How does an antibody grip a surface that mixes charged side chains, small polar groups and greasy patches? This site on Endoribonuclease L-PSP spreads all three across helices and loops. Burying a polar group costs it its water, so a binder has to offer chemical partners as well as a matching shape.

The target sequence: MEKLFIDRAPQPIAPFSHACRVGDLVFITGQMPTVPETNEMLLGTFTEQTHRVMQNLAIVLEEVGSSFEYVVQSRVFITNMGHFDEVNGVYASYFQKPLPTRTCIGVTGLAGGADVEVDMIAWIPPKESNA

The starting antibody Fv: VH: EVQLQQSGPELVKPGASVKVSCKASGYTFTDLLIYWVKQNHGESLEWIAYIVPFFGLAFYNQKFQGKATVTLDKSSSTAFMHLNSLTSEDSAVYYCARRQKYGLFWGQGTLVTVSA VL: QAVVTQESALTTSPGETVTLTCRSSTGVDMTDNYVNWVQEKPDHLFSGLIGVRTKRAPGVPARFSGSLTGDKAVLTITGAQTEDEAIYFCALWYNDQWVFGGGTKLTVL

Here is the predicted structure of the unmutated complex.
């Protein structure tokens, strides 16, 4: 079991690792809409926040040798279910079919005043197509 | 200091194409969306598209689907909007903009004039 | 399809409080959607004033404030100044797109 810190991802604002690898699976910490360069929360529209969250997940996925193609489960947390379709549209734009399993939950609040947080479990494929 | 520097005015003929640029500086280009907005002759504003610079993903107002194509070049931190098959209705000032905390930060605008 | 309406023109005097109104015609709840206020000064100088959740953009004077109720967004200028003479647009993020109002021309005599 290996706990991982990802320099390119937003730095932790709470006690967590970016990822934890167990065999061929990686468990990715919940990403908030934090801007990597400044470590500031992007408190924009649900669309802007979801894009930022998915981009932060992409950074972690890339660093651990995975991608959105190999995500097996996502959990989506949002503070206002009235924006469910908006968040879904953005979320879906990062995947090709078939889609990963997913849980989406409305919550009363997220850290730092964020409106969107997403975590993931991904498979780490063997390096057969690149050296 | 954050800047969005747009290309200069364009005078073009009907049926031609134009490419408007928006060069970003003062922040990490891939961190924030770029929006494109049209200001019509009567001063009304219309949203055209946005692009996610990290992935080059573009999302369009359906009204501008087929009219506008937005792209980017990460190495120069520049976003582009290409307008095709120009008519007099495309004569406008075009803006790029990005999120600035709670507001939007706007480029200076690019005047496009379509004239025979 | 959403439509956003604004007063076409308002006149005020220096030092007075003026309110600009932005209203959705589709019954869209403004409190559940993001509304931005944008100022256009001469020569196409656009500046963001009020953004998501009625917060002021960086560098915007404290005399500018925003509020939201139901289908209405309000921009308030408390103690208007002559440099506040401009066109003010509201923009609503609704159904994956920005919907702009027609703009309010504010004259400060």
């Amino acid at each position: 079991m290996e706990k991982l810190f990802i320099d390119r991802a937003p730095q932790p604002i709470a006690p967590f690792s970016h990822a934890c690898r167990v065999g061929d699976l990686v468990f990715i910490t919940g990403q908030m809409p934090t801007v990597p360069e400044t470590n500031e929360m992007l408190l924009g529209t649900f669309t802007e926040q979801t894009h930022r969250v998915m981009q932060n997940l992409a950074i972690v996925l890339e660093e651990v040798g995975s991608s959105f193609e190999y995500v097996v489960q996502s959990r989506v947390f949002i503070t206002n279910m009235g924006h469910f379709d908006e968040v879904n549209g953005v979320y879906a734009s990062y995947f090709q079919k078939p889609l990963p399993t997913r849980t989406c939950i409305g919550v009363t609040g997220l850290a730092g005043g964020a409106d969107v947080e997403v975590d993931m479990i991904a498979w780490i494929p063997p390096k057969e197509s690149n050296a | 200091e954050v800047q969005l520097q747009q290309s200069g005015p364009e005078l073009v003929k009907p049926g031609a194409s134009v490419k408007v640029s928006c060069k970003a500086s003062g922040y990490t280009f891939t961190d924030l969306l770029i929006y494109w907005v049209k200001q019509n002759h009567g001063e009304s504003l219309e949203w055209i598209a946005y692009i996610v610079p990290f992935f080059g993903l573009a999302f369009y107002n359906q009204k501008f689907q087929g009219k506008a194509t937005v792209t980017l070049d990460k190495s120069s931190s520049t976003a582009f909007m290409h307008l095709n098959s120009l008519t007099s209705e495309d004569s406008a000032v075009y803006y790029c903009a990005r999120r600035q905390k709670y507001g939007l930060f706007w480029g200076q605008g690019t005047l496009v004039t379509v004239s025979a | 399809q959403a439509v956003v309406t604004q007063e076409s023109a308002l006149t005020t005097s220096p030092g007075e409080t003026v309110t600009l109104t932005c209203r959705s015609s589709t019954g869209v709840d403004m409190t559940d959607n993001y509304v931005n206020w944008v100022q256009e000064k001469p020569d196409h100088l656009f500046s963001g004033l009020i953004g998501v959740r009625t917060k002021r953009a960086p560098g915007v004077p404290a005399r500018f404030s925003g509020s939201l109720t139901g289908d209405k967004a309000v921009l308030t200028i408390t103690g208007a100044q002559t440099e506040d003479e401009a066109i003010y647009f509201c923009a609503l993020w609704y159904n994956d797109q920005w919907v702009f109002g027609g703009g309010t021309k504010l004259t400060v005599l």

All structures and binding effects here are predicted by computation, not measured. Antibody residues carry H: or L: for the heavy or light chain and are numbered sequentially along each; target residues have no prefix. Each mutant is built on and compared with the template, the best design so far.

## Mutant 1

Problem: What does H:Y102F + L:R53I do in CDR-H3 and CDR-L2?

Solution: The mutant ranks about level with the template, which stays. H:Phe102 rests against Leu43, where the tyrosine had no steady contact, while L:Ile53 gives up the arginine's salt bridge to Asp115. A hydrophobic gain may offset an electrostatic loss.

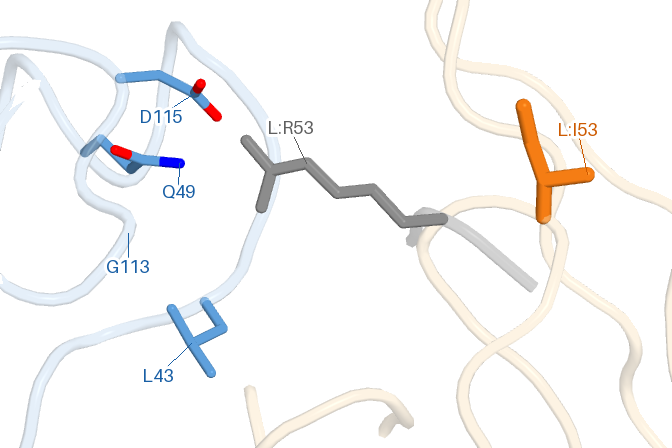
L:R53I with Leu43, Gln49, Gly113 and Asp115; close-ups show old side chains in gray, new ones in orange and target residues in blue. Here and below, any dashes link polar atoms that lie close in one sampled model; some don't hold up in repeat predictions, and the text doesn't count them.

## Mutant 2

Problem: How does H:Y35D + L:W98H fare in CDR-H1 and CDR-L3?

Solution: It scores far below the template and is dropped. H:Tyr35 hydrogen-bonds to and lies against Glu48, and L:Trp98 covers Thr45. The mutant has no reliable modelled pose, so the cost cannot be assigned to either substitution.

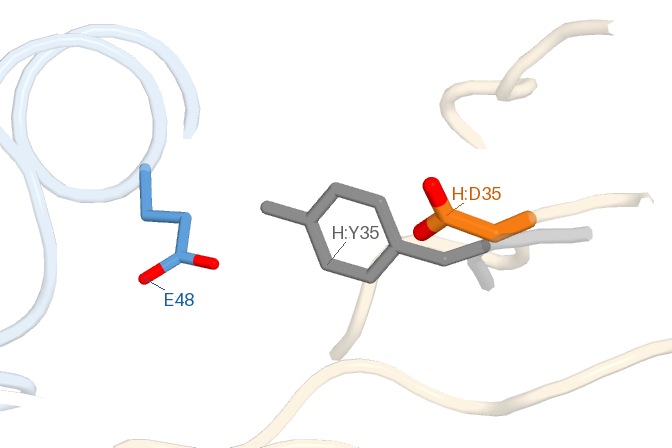
H:Y35D with Glu48.

## Mutant 3

Problem: What follows from H:D31E + H:L57K, in CDR-H1 and CDR-H2?

Solution: The modelled interaction is essentially unchanged, and the template stands. The longer H:Glu31 reaches Pro36 and the Glu37 backbone but loses the aspartate's salt bridge to Arg52. H:Lys57 only grazes Ser93, whereas the leucine sat against Tyr94. Gains and losses seem to cancel.

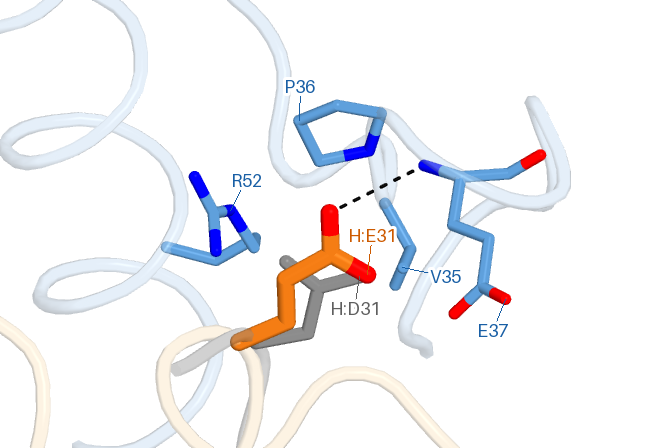
H:D31E with Val35, Pro36, Glu37 and Arg52.

## Mutant 4

Problem: Where does H:Y50L + L:V52L, in each chain's second CDR, rank?

Solution: Far lower, with no dependable pose, so it is discarded. H:Tyr50 lies against Thr47 and His51 and hydrogen-bonds to the histidine, a bond leucine cannot make. L:Val52 merely brushes Leu43 and Gly44, though a larger side chain there could also hurt.

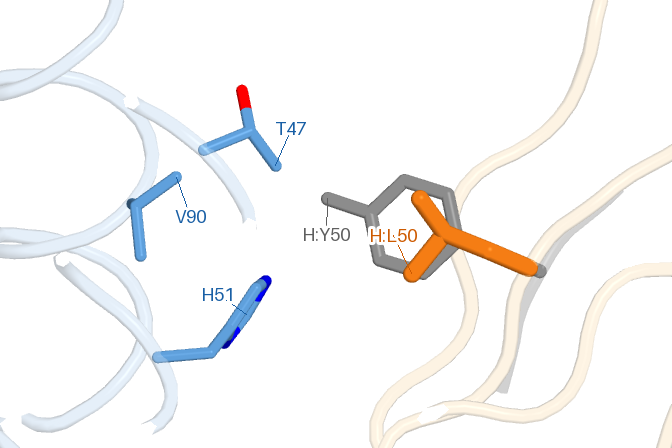
H:Y50L with Thr47, His51 and Val90.

## Mutant 5

Problem: What happens with H:Y27P + H:Y50F?

Solution: The modelled interaction gets much weaker, and the template stays. No convincing pose emerges. Phenylalanine keeps the ring of H:Tyr50 but lacks the hydroxyl that bonds to His51, hinting that this group matters. H:Tyr27 hardly meets Glu37, but proline could distort CDR-H1.

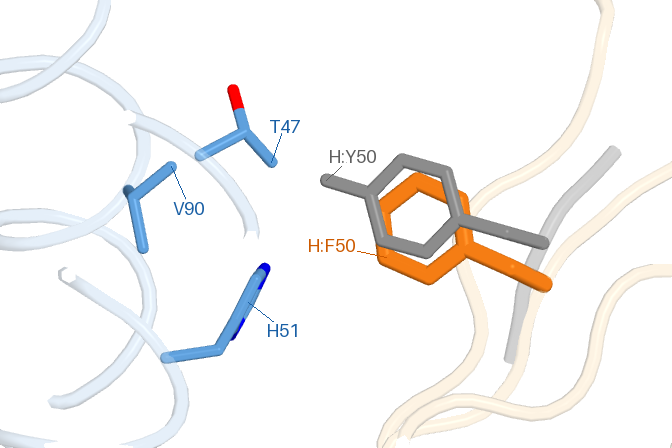
H:Y50F with Thr47, His51 and Val90.

## Mutant 6

Problem: How does H:L57Y + L:W93K compare?

Solution: The template scores far above this mutant and is kept. L:Trp93, in CDR-L3, covers Thr45 and Thr47 and hydrogen-bonds to Thr47 and Glu86; a flexible lysine probably cannot replace that broad ring. Tyrosine also adds bulk where H:Leu57 meets Tyr94. Without a trustworthy pose, both remain suspects.

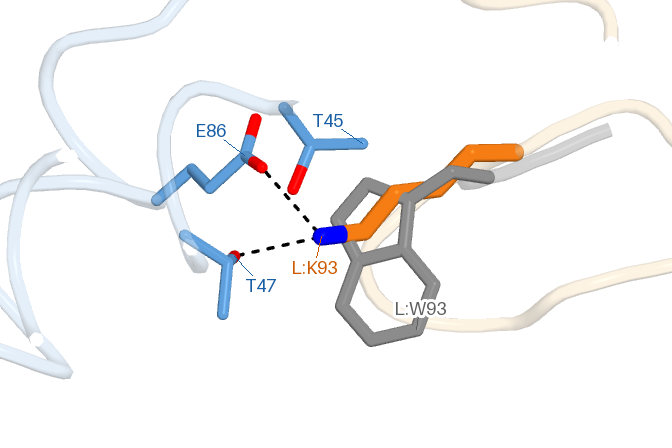
L:W93K with Thr45, Thr47 and Glu86.

## Mutant 7

Problem: What is the effect of two larger side chains, H:L32W + H:V52L?

Solution: The mutant ranks much lower and is set aside. H:Leu32 nestles against Leu42, and H:Val52 against His51. Crowding at either spot is plausible, but the model cannot place this antibody with confidence.

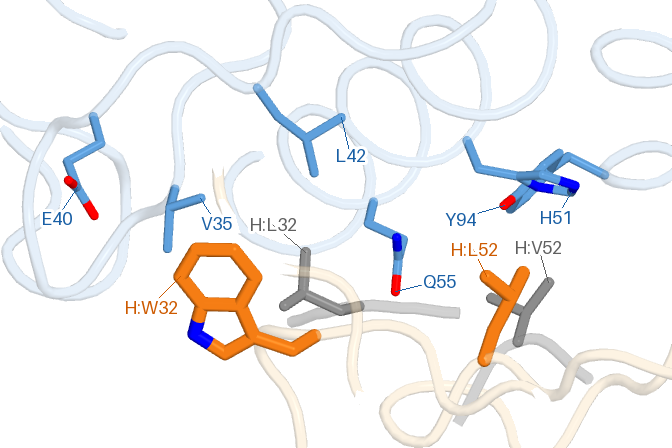
H:V52L and H:L32W with Val35, Leu42, His51 and Gln55.

## Mutant 8

Problem: What about H:D31Y + H:V52I?

Solution: The modelled interaction again becomes far weaker, leaving the template in place and no reliable pose. Tyrosine removes the charge that pairs H:Asp31 with Arg52, and isoleucine adds a carbon beside His51. Both enlargements of H:Val52 accompany large losses, suggesting limited room, though neither is tested alone.

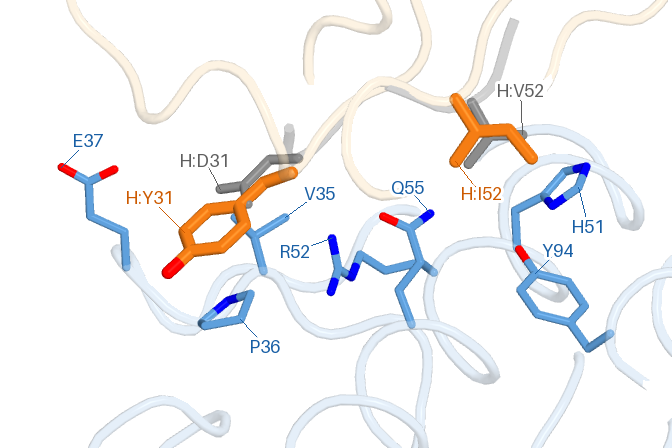
H:D31Y and H:V52I with Val35, Glu37, His51 and Arg52.

## Mutant 9

Problem: What does H:L33I + H:Q100G do in CDR-H1 and CDR-H3?

Solution: It scores above the template and replaces it. H:Ile33 touches Glu48 and His51 just as leucine did, and neither residue at H:100 holds a steady target contact. The contacts do not explain the gain.

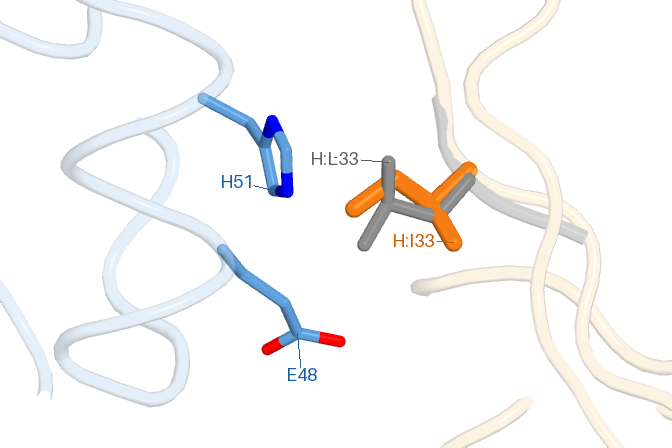
H:L33I with Glu48 and His51.

## Mutant 10

Problem: How does the design respond to H:F55M + H:K101S?

Solution: The modelled interaction gets stronger, and both substitutions carry forward. H:Met55 keeps Tyr94 but trades Gln55 and Ala58 for Phe68, while neighbouring H:Phe54 picks up Ala58. H:Ser101 hydrogen-bonds to Glu40, where lysine had no lasting contact. L:Arg53 also gains a bond to the Gly113 backbone, so the benefit has several possible sources.

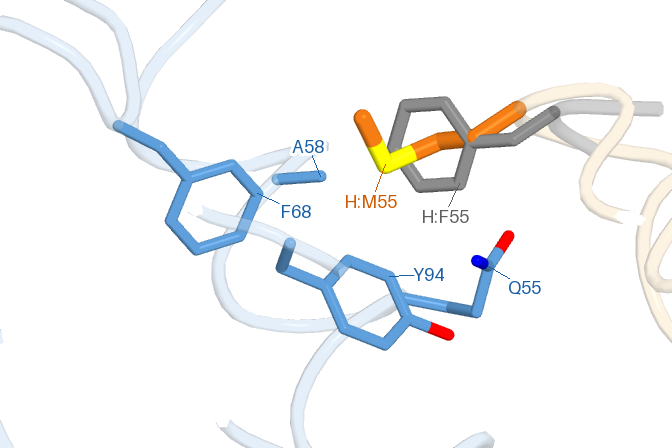
H:F55M with Gln55, Ala58, Phe68 and Tyr94.

## Mutant 11

Problem: Where does H:Y35K + L:R53Q land?

Solution: Far below the template, which is retained. The substitutions remove the tyrosine that bonds to Glu48 and the arginine that engages Gly113 and Asp115, and no credible pose results. Mutant 1 lost that arginine without an overall drop, so a poorly fitting H:Lys35 is a possible cause.

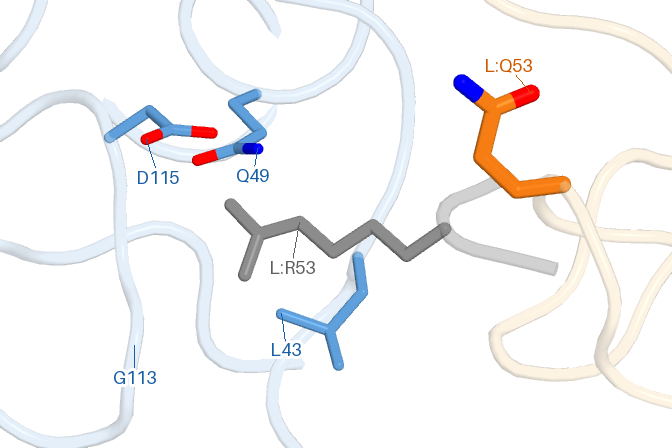
L:R53Q with Leu43, Gln49, Gly113 and Asp115.

## Mutant 12

Problem: What comes of H:L32F + L:N95K?

Solution: This mutant ranks lower and is not kept. H:Phe32 touches Val35, as leucine does in this template, and L:95 stays free of steady contact. Nearby, H:Thr28 loses its packing against Glu37 and H:Asp31 its bond to that residue's backbone. The ring may nudge CDR-H1, although mutant 12 cannot separate this from any effect of the lysine.

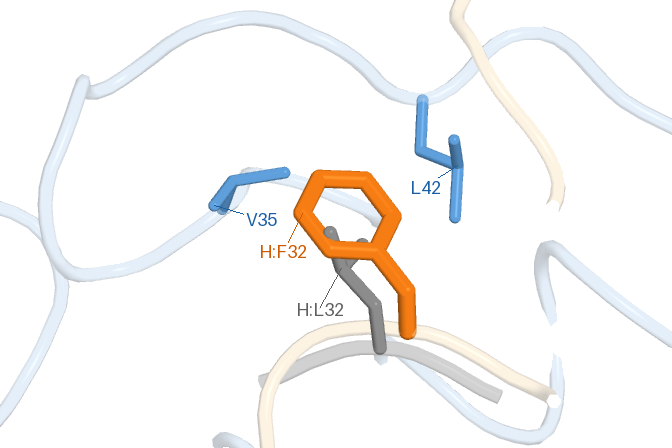
H:L32F with Val35 and Leu42.

## Mutant 13

Problem: How does H:Y35D + L:Y34V, in each chain's first CDR, perform?

Solution: It ranks higher and becomes the template. H:Asp35 gives up the bond to Glu48 and makes no steady contact. L:Val34 sits against Gly44 and Thr45, leaving the tyrosine's partners Phe46 and His83. Contacts return between H:Leu32 and Leu42, H:Tyr50 and Thr47, and L:Trp93 and Thr47, though some around Glu37 fade. Smaller side chains may let the antibody settle differently. H:Y35D also appeared in mutant 2, so that loss probably reflects L:W98H or the different background.

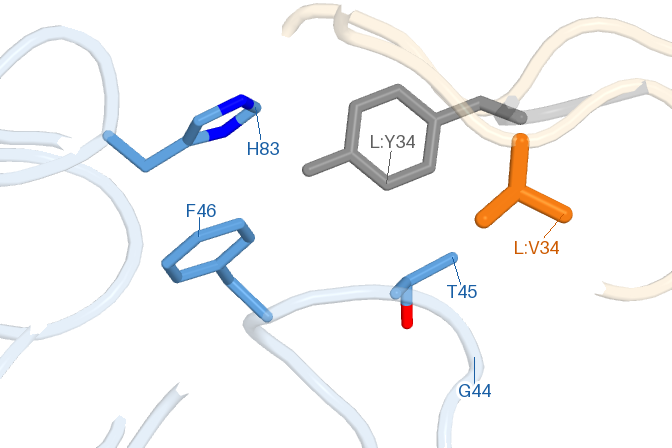
L:Y34V with Gly44, Thr45, Phe46 and His83.

## Mutant 14

Problem: What does H:M55F + H:S101I change?

Solution: The modelled interaction gets stronger, and both substitutions are adopted. The restored H:Phe55 spans Gln55, Ala58 and Tyr94, where methionine had come to touch only Tyr94. H:Ile101 stays against Glu40 without serine's hydrogen bond. H:Asp31 regains its salt bridge to Arg52, and H:Arg99 bonds to Thr45. Broader packing may help, but neither substitution can take sole credit.

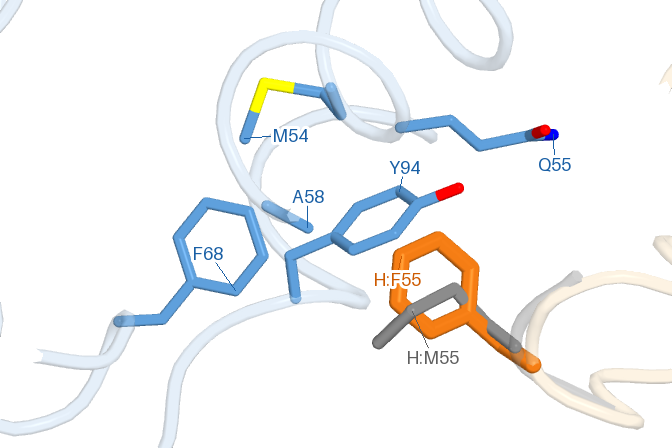
H:M55F with Gln55, Ala58, Phe68 and Tyr94.

## What the target wants

Mutant 14 is the best design overall, ranking far above the start with a confidently predicted interface. It carries H:L33I + H:Y35D + H:Q100G + H:K101I + L:Y34V.

Its sequence: VH: EVQLQQSGPELVKPGASVKVSCKASGYTFTDLIIDWVKQNHGESLEWIAYIVPFFGLAFYNQKFQGKATVTLDKSSSTAFMHLNSLTSEDSAVYYCARRGIYGLFWGQGTLVTVSA VL: QAVVTQESALTTSPGETVTLTCRSSTGVDMTDNVVNWVQEKPDHLFSGLIGVRTKRAPGVPARFSGSLTGDKAVLTITGAQTEDEAIYFCALWYNDQWVFGGGTKLTVL

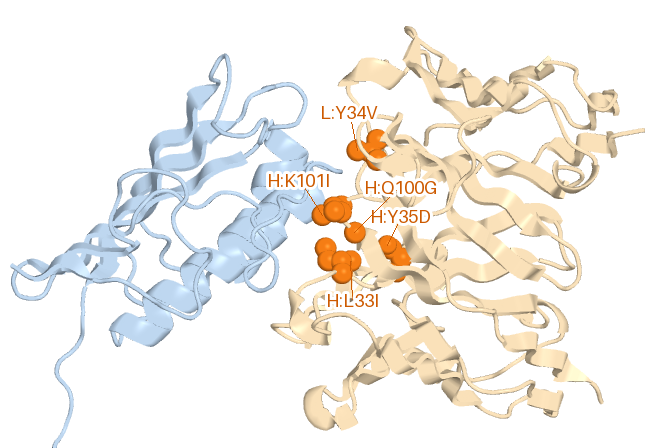
The whole final complex, with the target pale blue, the binder pale orange and side chains that differ from the start as orange spheres.

The predictions favor hydrophobic cover for the target's helices: compact H:Ile33 and H:Val52 against His51, and H:Phe54, H:Phe55, H:Leu57 and H:Phe59 across Gln55, Ala58, Ile59, Ser93 and Tyr94. Around Thr47 they favor aromatics that also hydrogen-bond, H:Tyr50 to His51 and L:Trp93 to Thr47 and Glu86.

Opposite charges complete the modelled interface: H:Asp31 with Arg52, H:Arg99 with Glu48 and the apparently more dispensable L:Arg53 with Asp115. Against the target's loops, the favored design uses aliphatic side chains at H:32, H:101 and L:34, and a hydrogen-bonding threonine at H:28.

The predictions argue against extra bulk at H:32 or H:52, lysine at H:35, and replacing H:Tyr50, L:Trp93 or L:Trp98. Each warning comes from paired substitutions, so it marks a likely risk rather than an isolated cause.